# A nanobody against a NIPSNAP protein

The target was the NIPSNAP protein of Epibacterium ulvae, or possibly one domain of it.

Target sequence: MILEIRTYRLQPSLRDEFLNFFTEVNAPALRAGGMRVSEPMTDLDEPDIVHWIRGFSSLADRDRIKDAFYDTDIWHNEIEPIVMPMIVEMTVKLVEGEMPQLFLASS

Starting nanobody, numbered sequentially along the chain: QVQLVESGGGLVQAGGSLRLSCAASGFTFSRYAMYWYRQAPGKEREWVAAISPVGGITRYADSVKGRFTISRDNAKNTVYLQMNSLKPEDTAVYYCNVNLYEKGVIIGTYWGQGTQVTVSA

The two are predicted to dock like this:
């Protein structure tokens, strides 16, 4: 499977607010859109850095599923206006492998 | 073209006040959160304050809480920083900042040229 290892630097003091919104709203919407989404992980050295993993069956599925999700009303009206302002910088590493069961969340 | 132009800096005695402005153009101002950062000589740039797109939520660094107030006027495409009870350690170049994004990706990070604030003892 194709995995995105995602690292976000957040605006100062927003980590807990981001984690709550991610877990309660953002990640459930991504999963409903057909994505495998890990639990979020906090960086041990940088208090404003968080990590998470998103999985797809193939590169073609990644492109198709992401394009469809980011065209939805839920993304434009309910998620983007809240989550994107929290993020200062984002890094994505695209890798091939399997998502460890410990990173999968039930929603 | 995205432009951010800060103004209102200057020399002030400790305990004094200044109001900074940042005039924004080249993007839909009311869609994005706005930020103030500062950088003292020989130091890393540090975050000072943030304001939500519609102005309802503000956040401050601990070092400025209760002394600084961020505000915005979306009709004038301007963000402000009211600085009260200024201290010599507030001496820095102050920058405003915005991240633009599309489809979940940050497509540009923009900074103004900065305005100097000098606080004398």
């Amino acid at each position: 499977m194709i995995l995105e290892i995602r690292t976000y630097r957040l605006q100062p003091s927003l980590r807990d607010e981001f984690l709550n919104f991610f877990t309660e709203v953002n990640a459930p919407a991504l999963r409903a859109g057909g994505m495998r989404v890990s639990e979020p992980m906090t960086d041990l050295d940088e208090p404003d850095i968080v990590h998470w993993i998103r999985g797809f069956s193939s590169l073609a599925d990644r492109d198709r599923i992401k394009d469809a999700f980011y065209d939805t009303d839920i993304w434009h009206n309910e998620i983007e206006p809240i989550v994107m302002p929290m993020i200062v910088e984002m890094t994505v590493k695209l890798v091939e492998g399997e998502m460890p069961q410990l990173f999968l969340a039930s929603s | 073209q995205v432009q951010l132009v800060e103004s209102g800096g200057g020399l002030v005695q400790a305990g004094g006040s200044l109001r900074l402005s940042c005039a924004a153009s080249g993007f839909t101002f009311s869609r994005y959160a706005m930020y103030w950062y500062r950088q003292a000589p020989g130091k890393e740039r540090e975050w000072v304050a943030a304001i939500s797109p519609v102005g309802g939520i503000t956040r401050y660094a601990d070092s400025v809480k209760g002394r600084f107030t961020i505000s915005r006027d979306n009709a004038k495409n301007t963000v402000y920083l009211q600085m009260n009870s200024l201290k010599p350690e507030d001496t820095a170049v102050y920058y405003c900042n915005v991240n633009l994004y599309e489809k979940g990706v940050i497509i540009g990070t923009y900074w103004g040229q900065g305005t100097q604030v000098t606080v004398s003892a």

All structures and changes in binding described here were computed, and none was checked by experiment.

## Round 1: G104→Y

The mutation G104→Y, in the nanobody's CDR3, brought a large predicted loss against the starting design, the first incumbent. The glycine had lightly brushed target R6, Y70, W75, M84 and M90, whereas the tyrosine variant could not be placed reliably on the target. An aromatic ring may have been too bulky among so many neighbours.

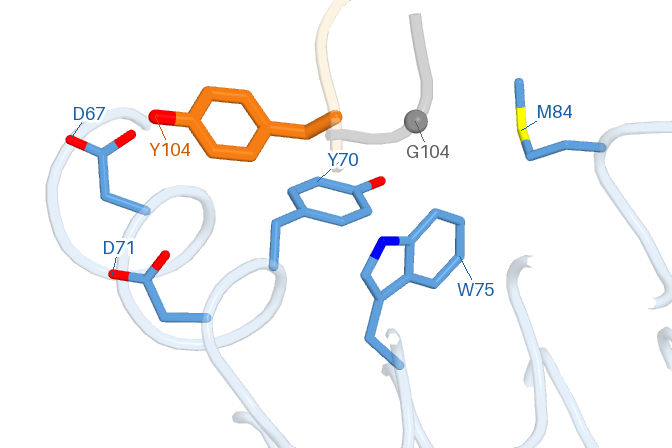
G104→Y laid onto the earlier design's pose, with the old residue gray, the new one orange, and target D67, Y70, D71, W75 and M84 blue. Dashes in these pictures mark polar contacts in a single prediction; only those that persist from model to model count as bonds in the text.

## Round 2: A33→L

With A33→L in CDR1, predicted affinity was lower. Alanine had only grazed target P85, while leucine packed against both M84 and P85 on a target helix. That apparently compatible hydrophobic contact did not explain the loss, and alanine stayed.

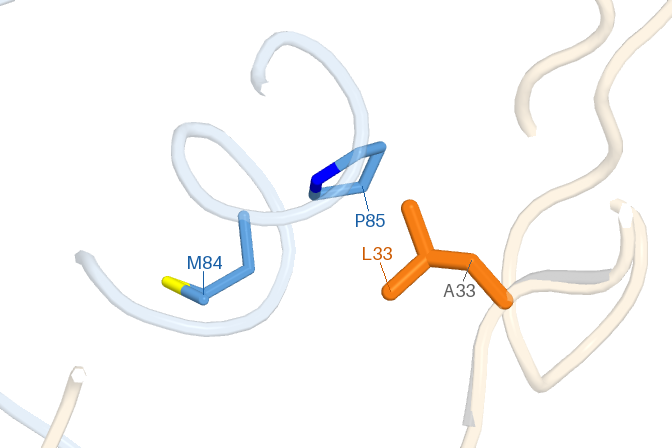
A33→L beside target M84 and P85, with the old binder laid onto the new pose.

## Round 3: G104→S

The CDR3 variant G104→S scored far below the incumbent. Glycine's light contacts around target R6 and Y70 gave way to an uncertain binding mode. Because serine is small, bulk alone seemed an incomplete explanation, and the loop may also have relied on glycine's backbone freedom.

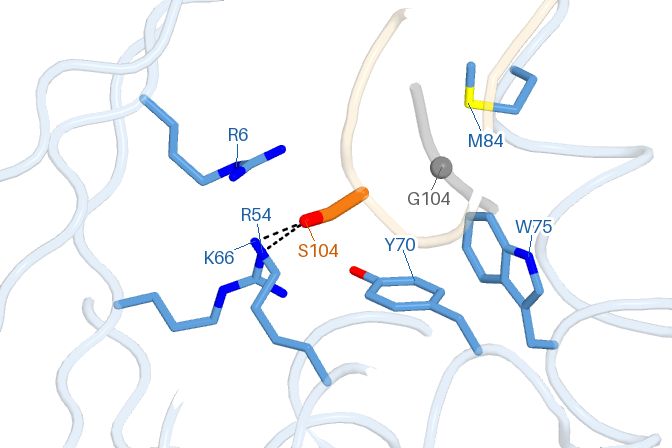
G104→S among target R6, R54, K66, Y70, W75 and M84.

## Round 4: R31→K and I106→T

Together, R31→K in CDR1 and I106→T in CDR3 were expected to reduce affinity sharply. Binder R31 had formed a salt bridge with target E80, and I106 had rested against E89 on a target strand. The variant yielded no dependable complex. Lysine preserved the charge while threonine sacrificed hydrophobic surface, but their effects could not be separated.

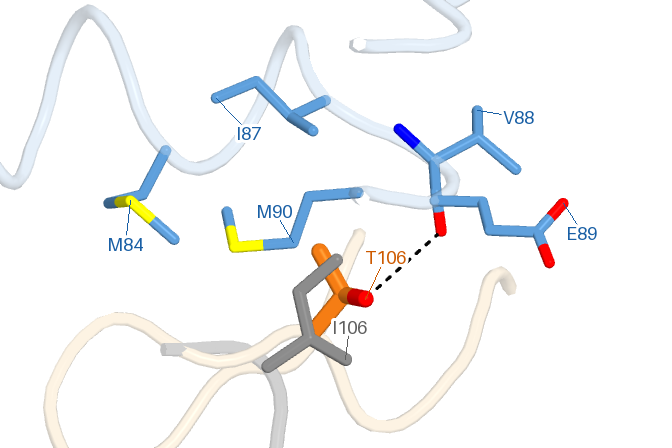
I106→T with target M84, I87, V88, E89 and M90.

## Round 5: R31→S and I106→L

Pairing R31→S with I106→L also gave a large predicted loss. Serine could not reproduce the salt bridge to target E80, and leucine, although hydrophobic, changed the branching of the side chain that had met target E89. With no trustworthy arrangement of the two proteins, either mutation could have been responsible.

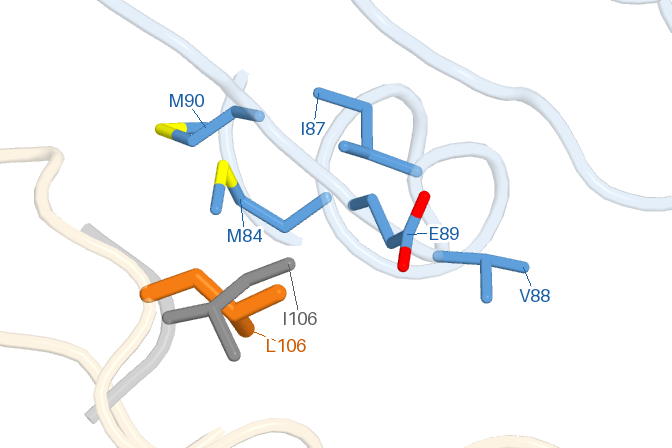
I106→L with target M84, I87, V88, E89 and M90.

## Round 6: R31→N and R59→L

Predicted affinity was far lower after R31→N in CDR1 and R59→L in CDR2. Binder R59 had lain against target L14 and paired with E17, so the mutations removed the positive partners of both E17 and E80. The variant's placement was too uncertain to show whether lost charge was the cause.

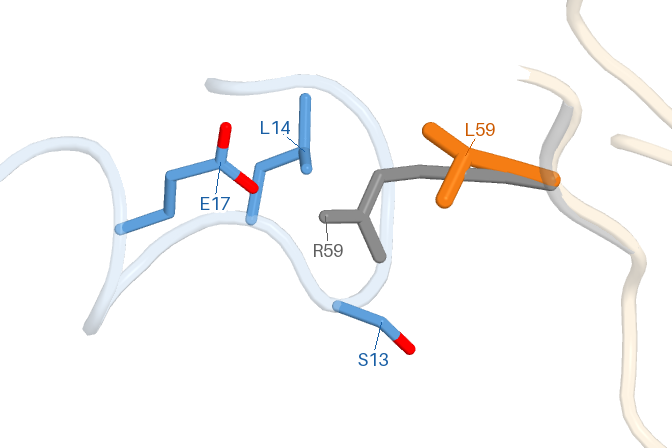
R59→L laid onto the earlier design's pose, near target S13, L14 and E17.

## Round 7: R31→Q and Y35→A

The CDR1 mutations R31→Q and Y35→A left predicted affinity about the same and were not kept. Neither new residue held a lasting contact. Gone were the salt bridge to target E80, the tyrosine's packing against Q11 and its hydrogen bond to the P85 backbone. Binder framework residue W47 gained a hydrogen bond to target Q11, which may have compensated.

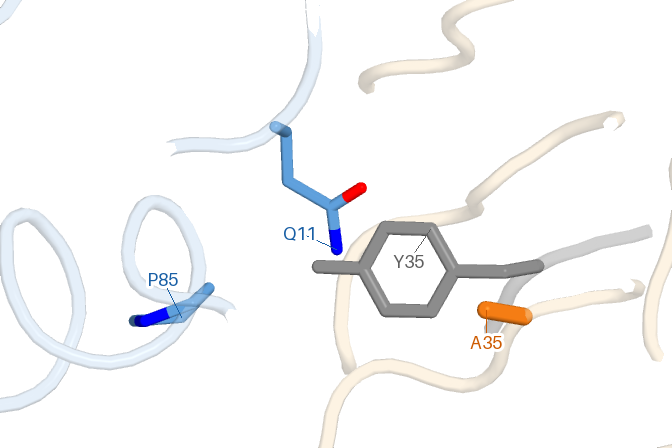
Y35→A beside target Q11 and P85.

## Round 8: G104→L

In CDR3, G104→L was expected to hurt binding severely. Glycine had sat near target Y70, W75, M84 and M90, plausible partners for leucine, yet no reliable complex emerged. As with tyrosine and serine, crowding or a restricted backbone offered a possible reason.

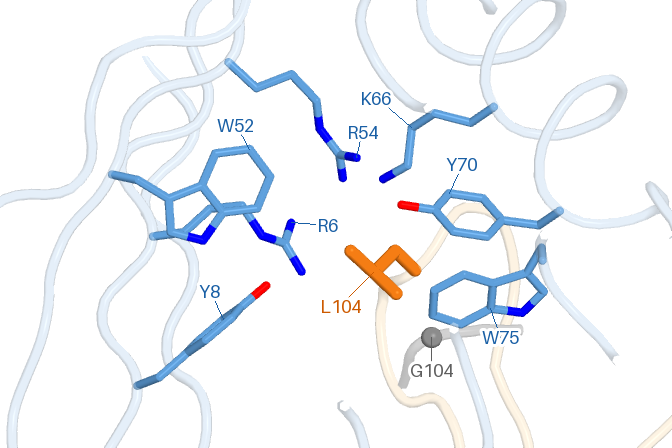
G104→L among target R6, Y8, W52, R54, K66, Y70 and W75.

## Round 9: R31→S and R59→S

A variant with R31→S in CDR1 and R59→S in CDR2 scored about level with the incumbent, which stayed. The salt bridges to target E80 and E17 disappeared, but binder S59 still met target L14, and W47 again bonded to target Q11. Neither bridge therefore seemed essential. The tolerance of S31 here also cast suspicion on I106→L in round 5.

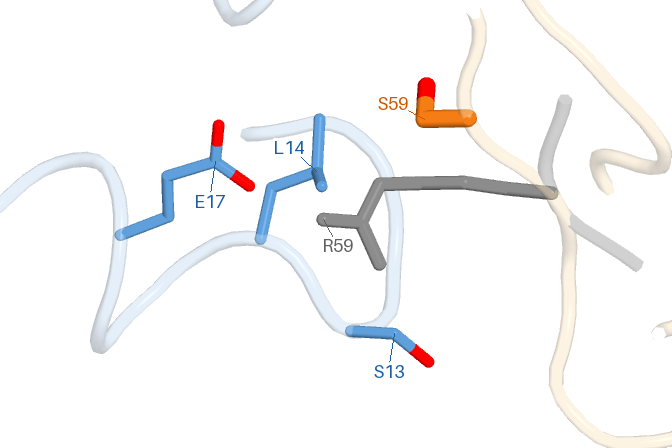
R59→S near target S13, L14 and E17.

## Round 10: Y35→N

The single CDR1 mutation Y35→N produced a large predicted gain, and the variant became the incumbent. Tyrosine had leaned on Q11, in a target loop, and hydrogen-bonded to the target's P85 backbone. Asparagine instead bonded directly to Q11. Further hydrogen bonds appeared between binder W47 and target Q11, and between the binder's G104 backbone and target R6.

A compact amide probably suited the polar glutamine and let the surfaces settle together. The W47 bond alone was an unlikely explanation, having appeared in rounds 7 and 9 without a net benefit.

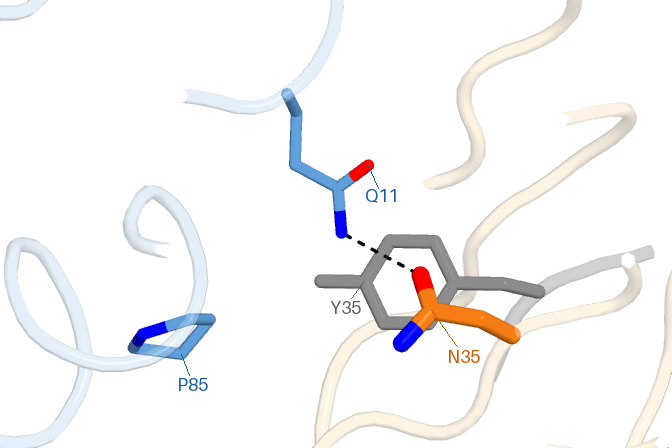
Y35→N beside target Q11 and P85.

## Round 11: R59→T

R59→T in CDR2 scored below the new incumbent. In that design, arginine had packed against target Q11 and L14 and hydrogen-bonded to the P12 backbone. Threonine retained only the L14 contact, and the bond from binder G104 to target R6 was also lost. The shorter side chain may have lacked the reach that this arrangement rewarded.

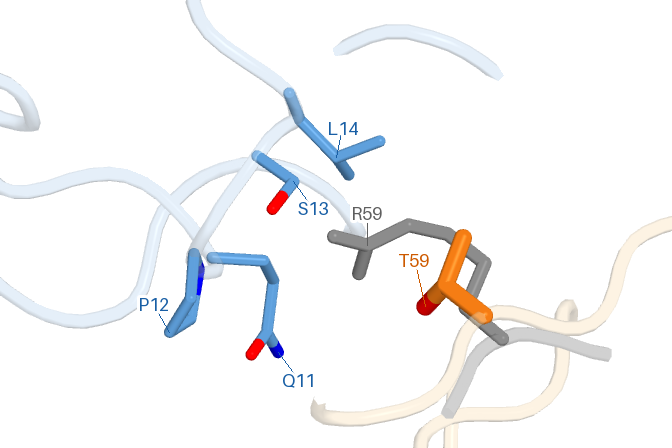
R59→T with target Q11, P12, S13 and L14.

## Round 12: R59→Y and K103→G

The combination of R59→Y in CDR2 and K103→G in CDR3 was expected to enhance affinity, and both were carried forward. Tyrosine gave up arginine's contacts with target Q11 and P12 but spanned L14, P85 and M86 and hydrogen-bonded to the I82 backbone. Its ring and hydroxyl plausibly suited this largely nonpolar helical patch.

Binder K103 had paired with target D67 and lain against Y70, whereas glycine only skimmed Y70 and W75. Binder W47 exchanged its Q11 hydrogen bond for packing against target L14, and I106 lost contact with target I87. Neither mutation could be credited alone.

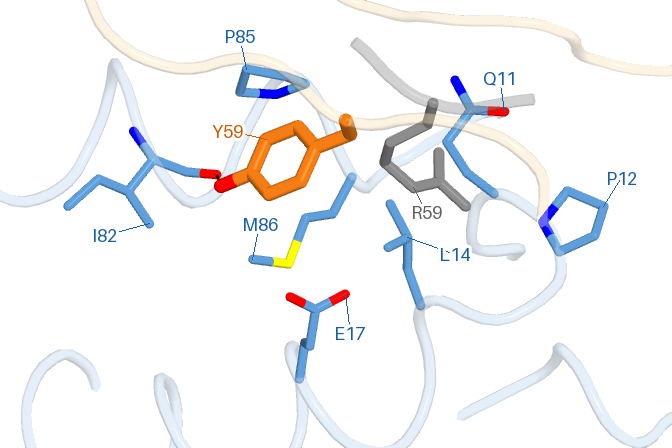
R59→Y with target Q11, P12, L14, E17, I82, P85 and M86.

## Round 13: S52→Y

Predicted affinity was essentially unchanged by S52→Y in CDR2, so serine was retained. It had scarcely reached target P81, while tyrosine covered I82, P85 and M86, and binder V54 and I106 gained packing. However, binder Y59 lost its hold on target I82 and P85, and W47 left target L14. The two tyrosines appeared to compete for one patch.

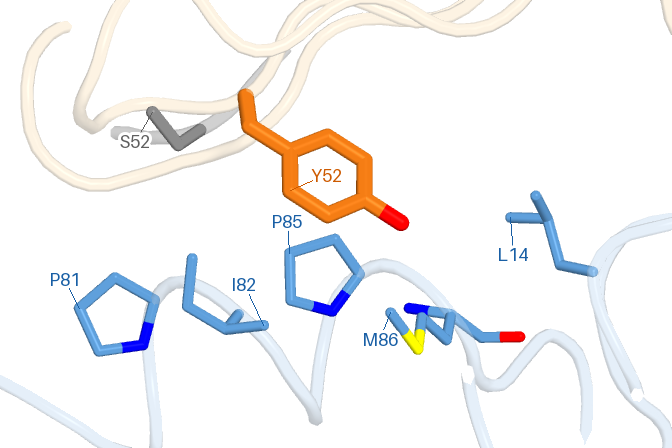
S52→Y with target L14, P81, I82, P85 and M86.

## Round 14: P53→N and L100→I

With P53→N in CDR2 and L100→I in CDR3, the variant scored above the incumbent and replaced it. Proline's packing against target P81 dwindled to a glancing contact, and neither residue at binder position 100 engaged the target steadily. Binder I106 regained target I87, while V105 drew back from target M90. These contacts did not account for the gain, which may have reflected loop shape.

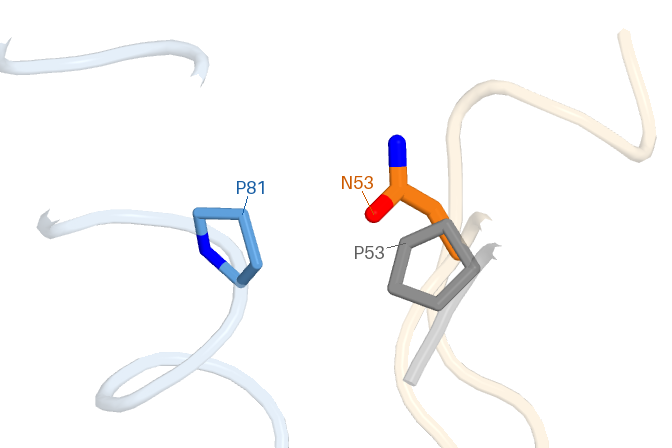
P53→N beside target P81.

## Round 15: N99→Y and G104→D

The CDR3 pair N99→Y and G104→D led to a predicted loss. Asparagine had hydrogen-bonded to the backbone of target I87 and V88, whereas tyrosine merely rested on V88. Aspartate kept the backbone bond to target R6, formed salt bridges with R6, R54 and K66, and hydrogen-bonded to Y70, but it lay near the like-charged E4. Binder Y101 gained a bond to target E80, and I106 lost target I87.

Lost backbone bonds, repulsion or the cost of burying a charge may have outweighed the additions.

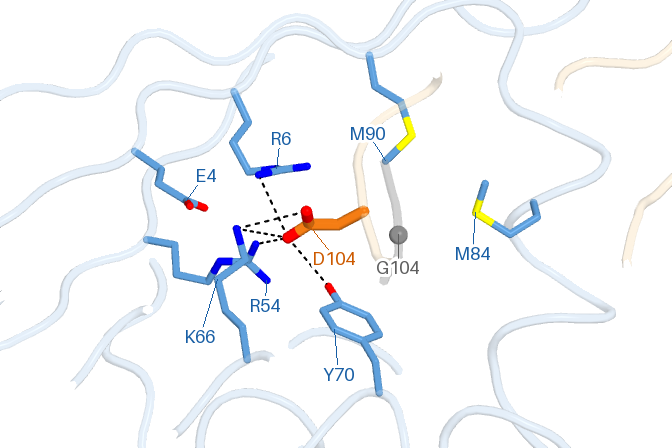
G104→D among target E4, R6, R54, K66, Y70, M84 and M90.

## Round 16: Y101→V and V105→I

Introducing Y101→V and V105→I into CDR3 made predicted affinity far lower. Tyrosine had covered target E80 and M84, but valine reached only M84. Isoleucine firmed up a faint contact with target M90. Meanwhile, binder N99 and I106 both lost target I87, and W47 lost target L14, suggesting a disturbance well beyond the mutated sites.

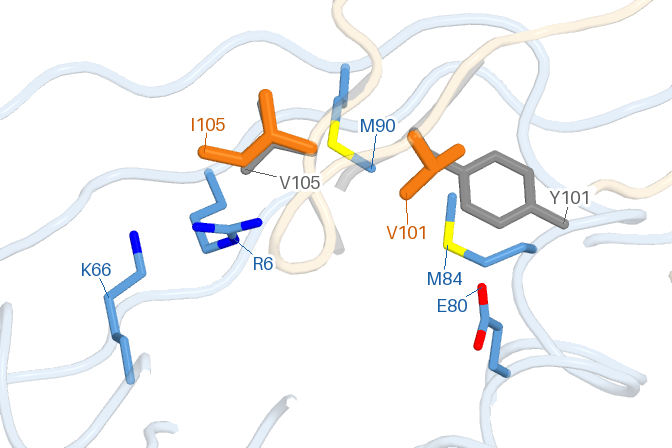
V105→I and Y101→V with target R6, K66, E80, M84 and M90.

## Round 17: Y101→A

On its own, Y101→A in CDR3 was expected to hurt binding. Alanine abandoned target E80 and hardly reached M84, and binder I106 again lost target I87. New packing of binder A50 against target P85, and of V105 against target M90, did not make up the difference. The aromatic ring probably supplied useful coverage of the helix.

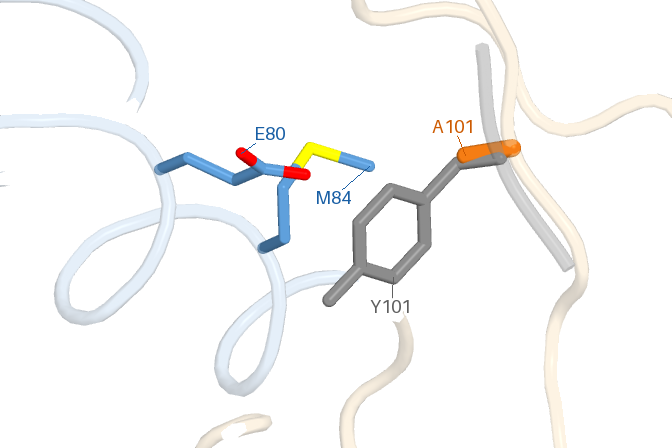
Y101→A beside target E80 and M84.

## The resulting design

The best design was the incumbent from round 14, carrying Y35→N, P53→N, R59→Y, L100→I and K103→G. It scored far above the start, and its interface was predicted with confidence.

Final sequence: QVQLVESGGGLVQAGGSLRLSCAASGFTFSRYAMNWYRQAPGKEREWVAAISNVGGITYYADSVKGRFTISRDNAKNTVYLQMNSLKPEDTAVYYCNVNIYEGGVIIGTYWGQGTQVTVSA

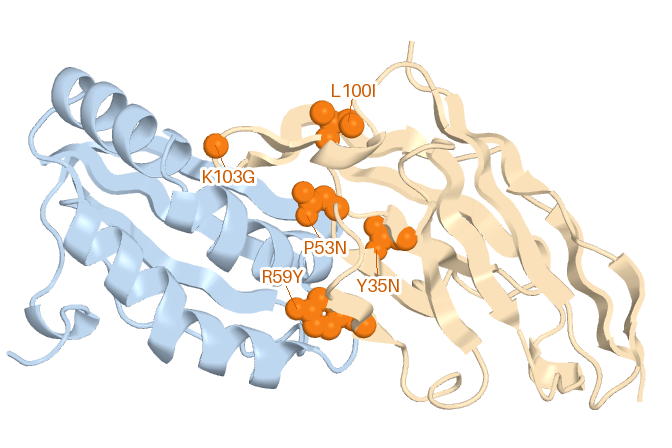
The whole final complex, with the target pale blue, the binder pale orange and side chains that differ from the start as orange spheres.

## What the target wanted from a binder

The predictions most clearly favored a compact hydrogen-bonding side chain at binder position 35. There, asparagine met target Q11, supported by a hydrogen bond from framework Y37 and packing from W47. On the target's helical stretch from E80 to M86, they favored aromatic coverage by binder Y101 and Y59, although Y59 was tested only alongside G103. Binder A33, S52 and I57 filled in around these rings, and the N53 and I100 pair helped for reasons that remained unclear.

In CDR3, the preferred arrangement used the amide of N99 to bond to the target backbone at I87 and V88, and hydrophobic I106 to cover target I87, E89 and M90. Both positions were varied only in double mutants. Glycine was preferred at 104, where its backbone bonded to target R6.

The predictions argued against replacing binder G104, shrinking Y101 or enlarging A33 to leucine, and a tyrosine at 52 added nothing overall. Salt bridges were a poor guide to predicted affinity: the one from binder R31 to target E80 survived but had seemed dispensable, and the variant with new bridges from D104 scored below its parent.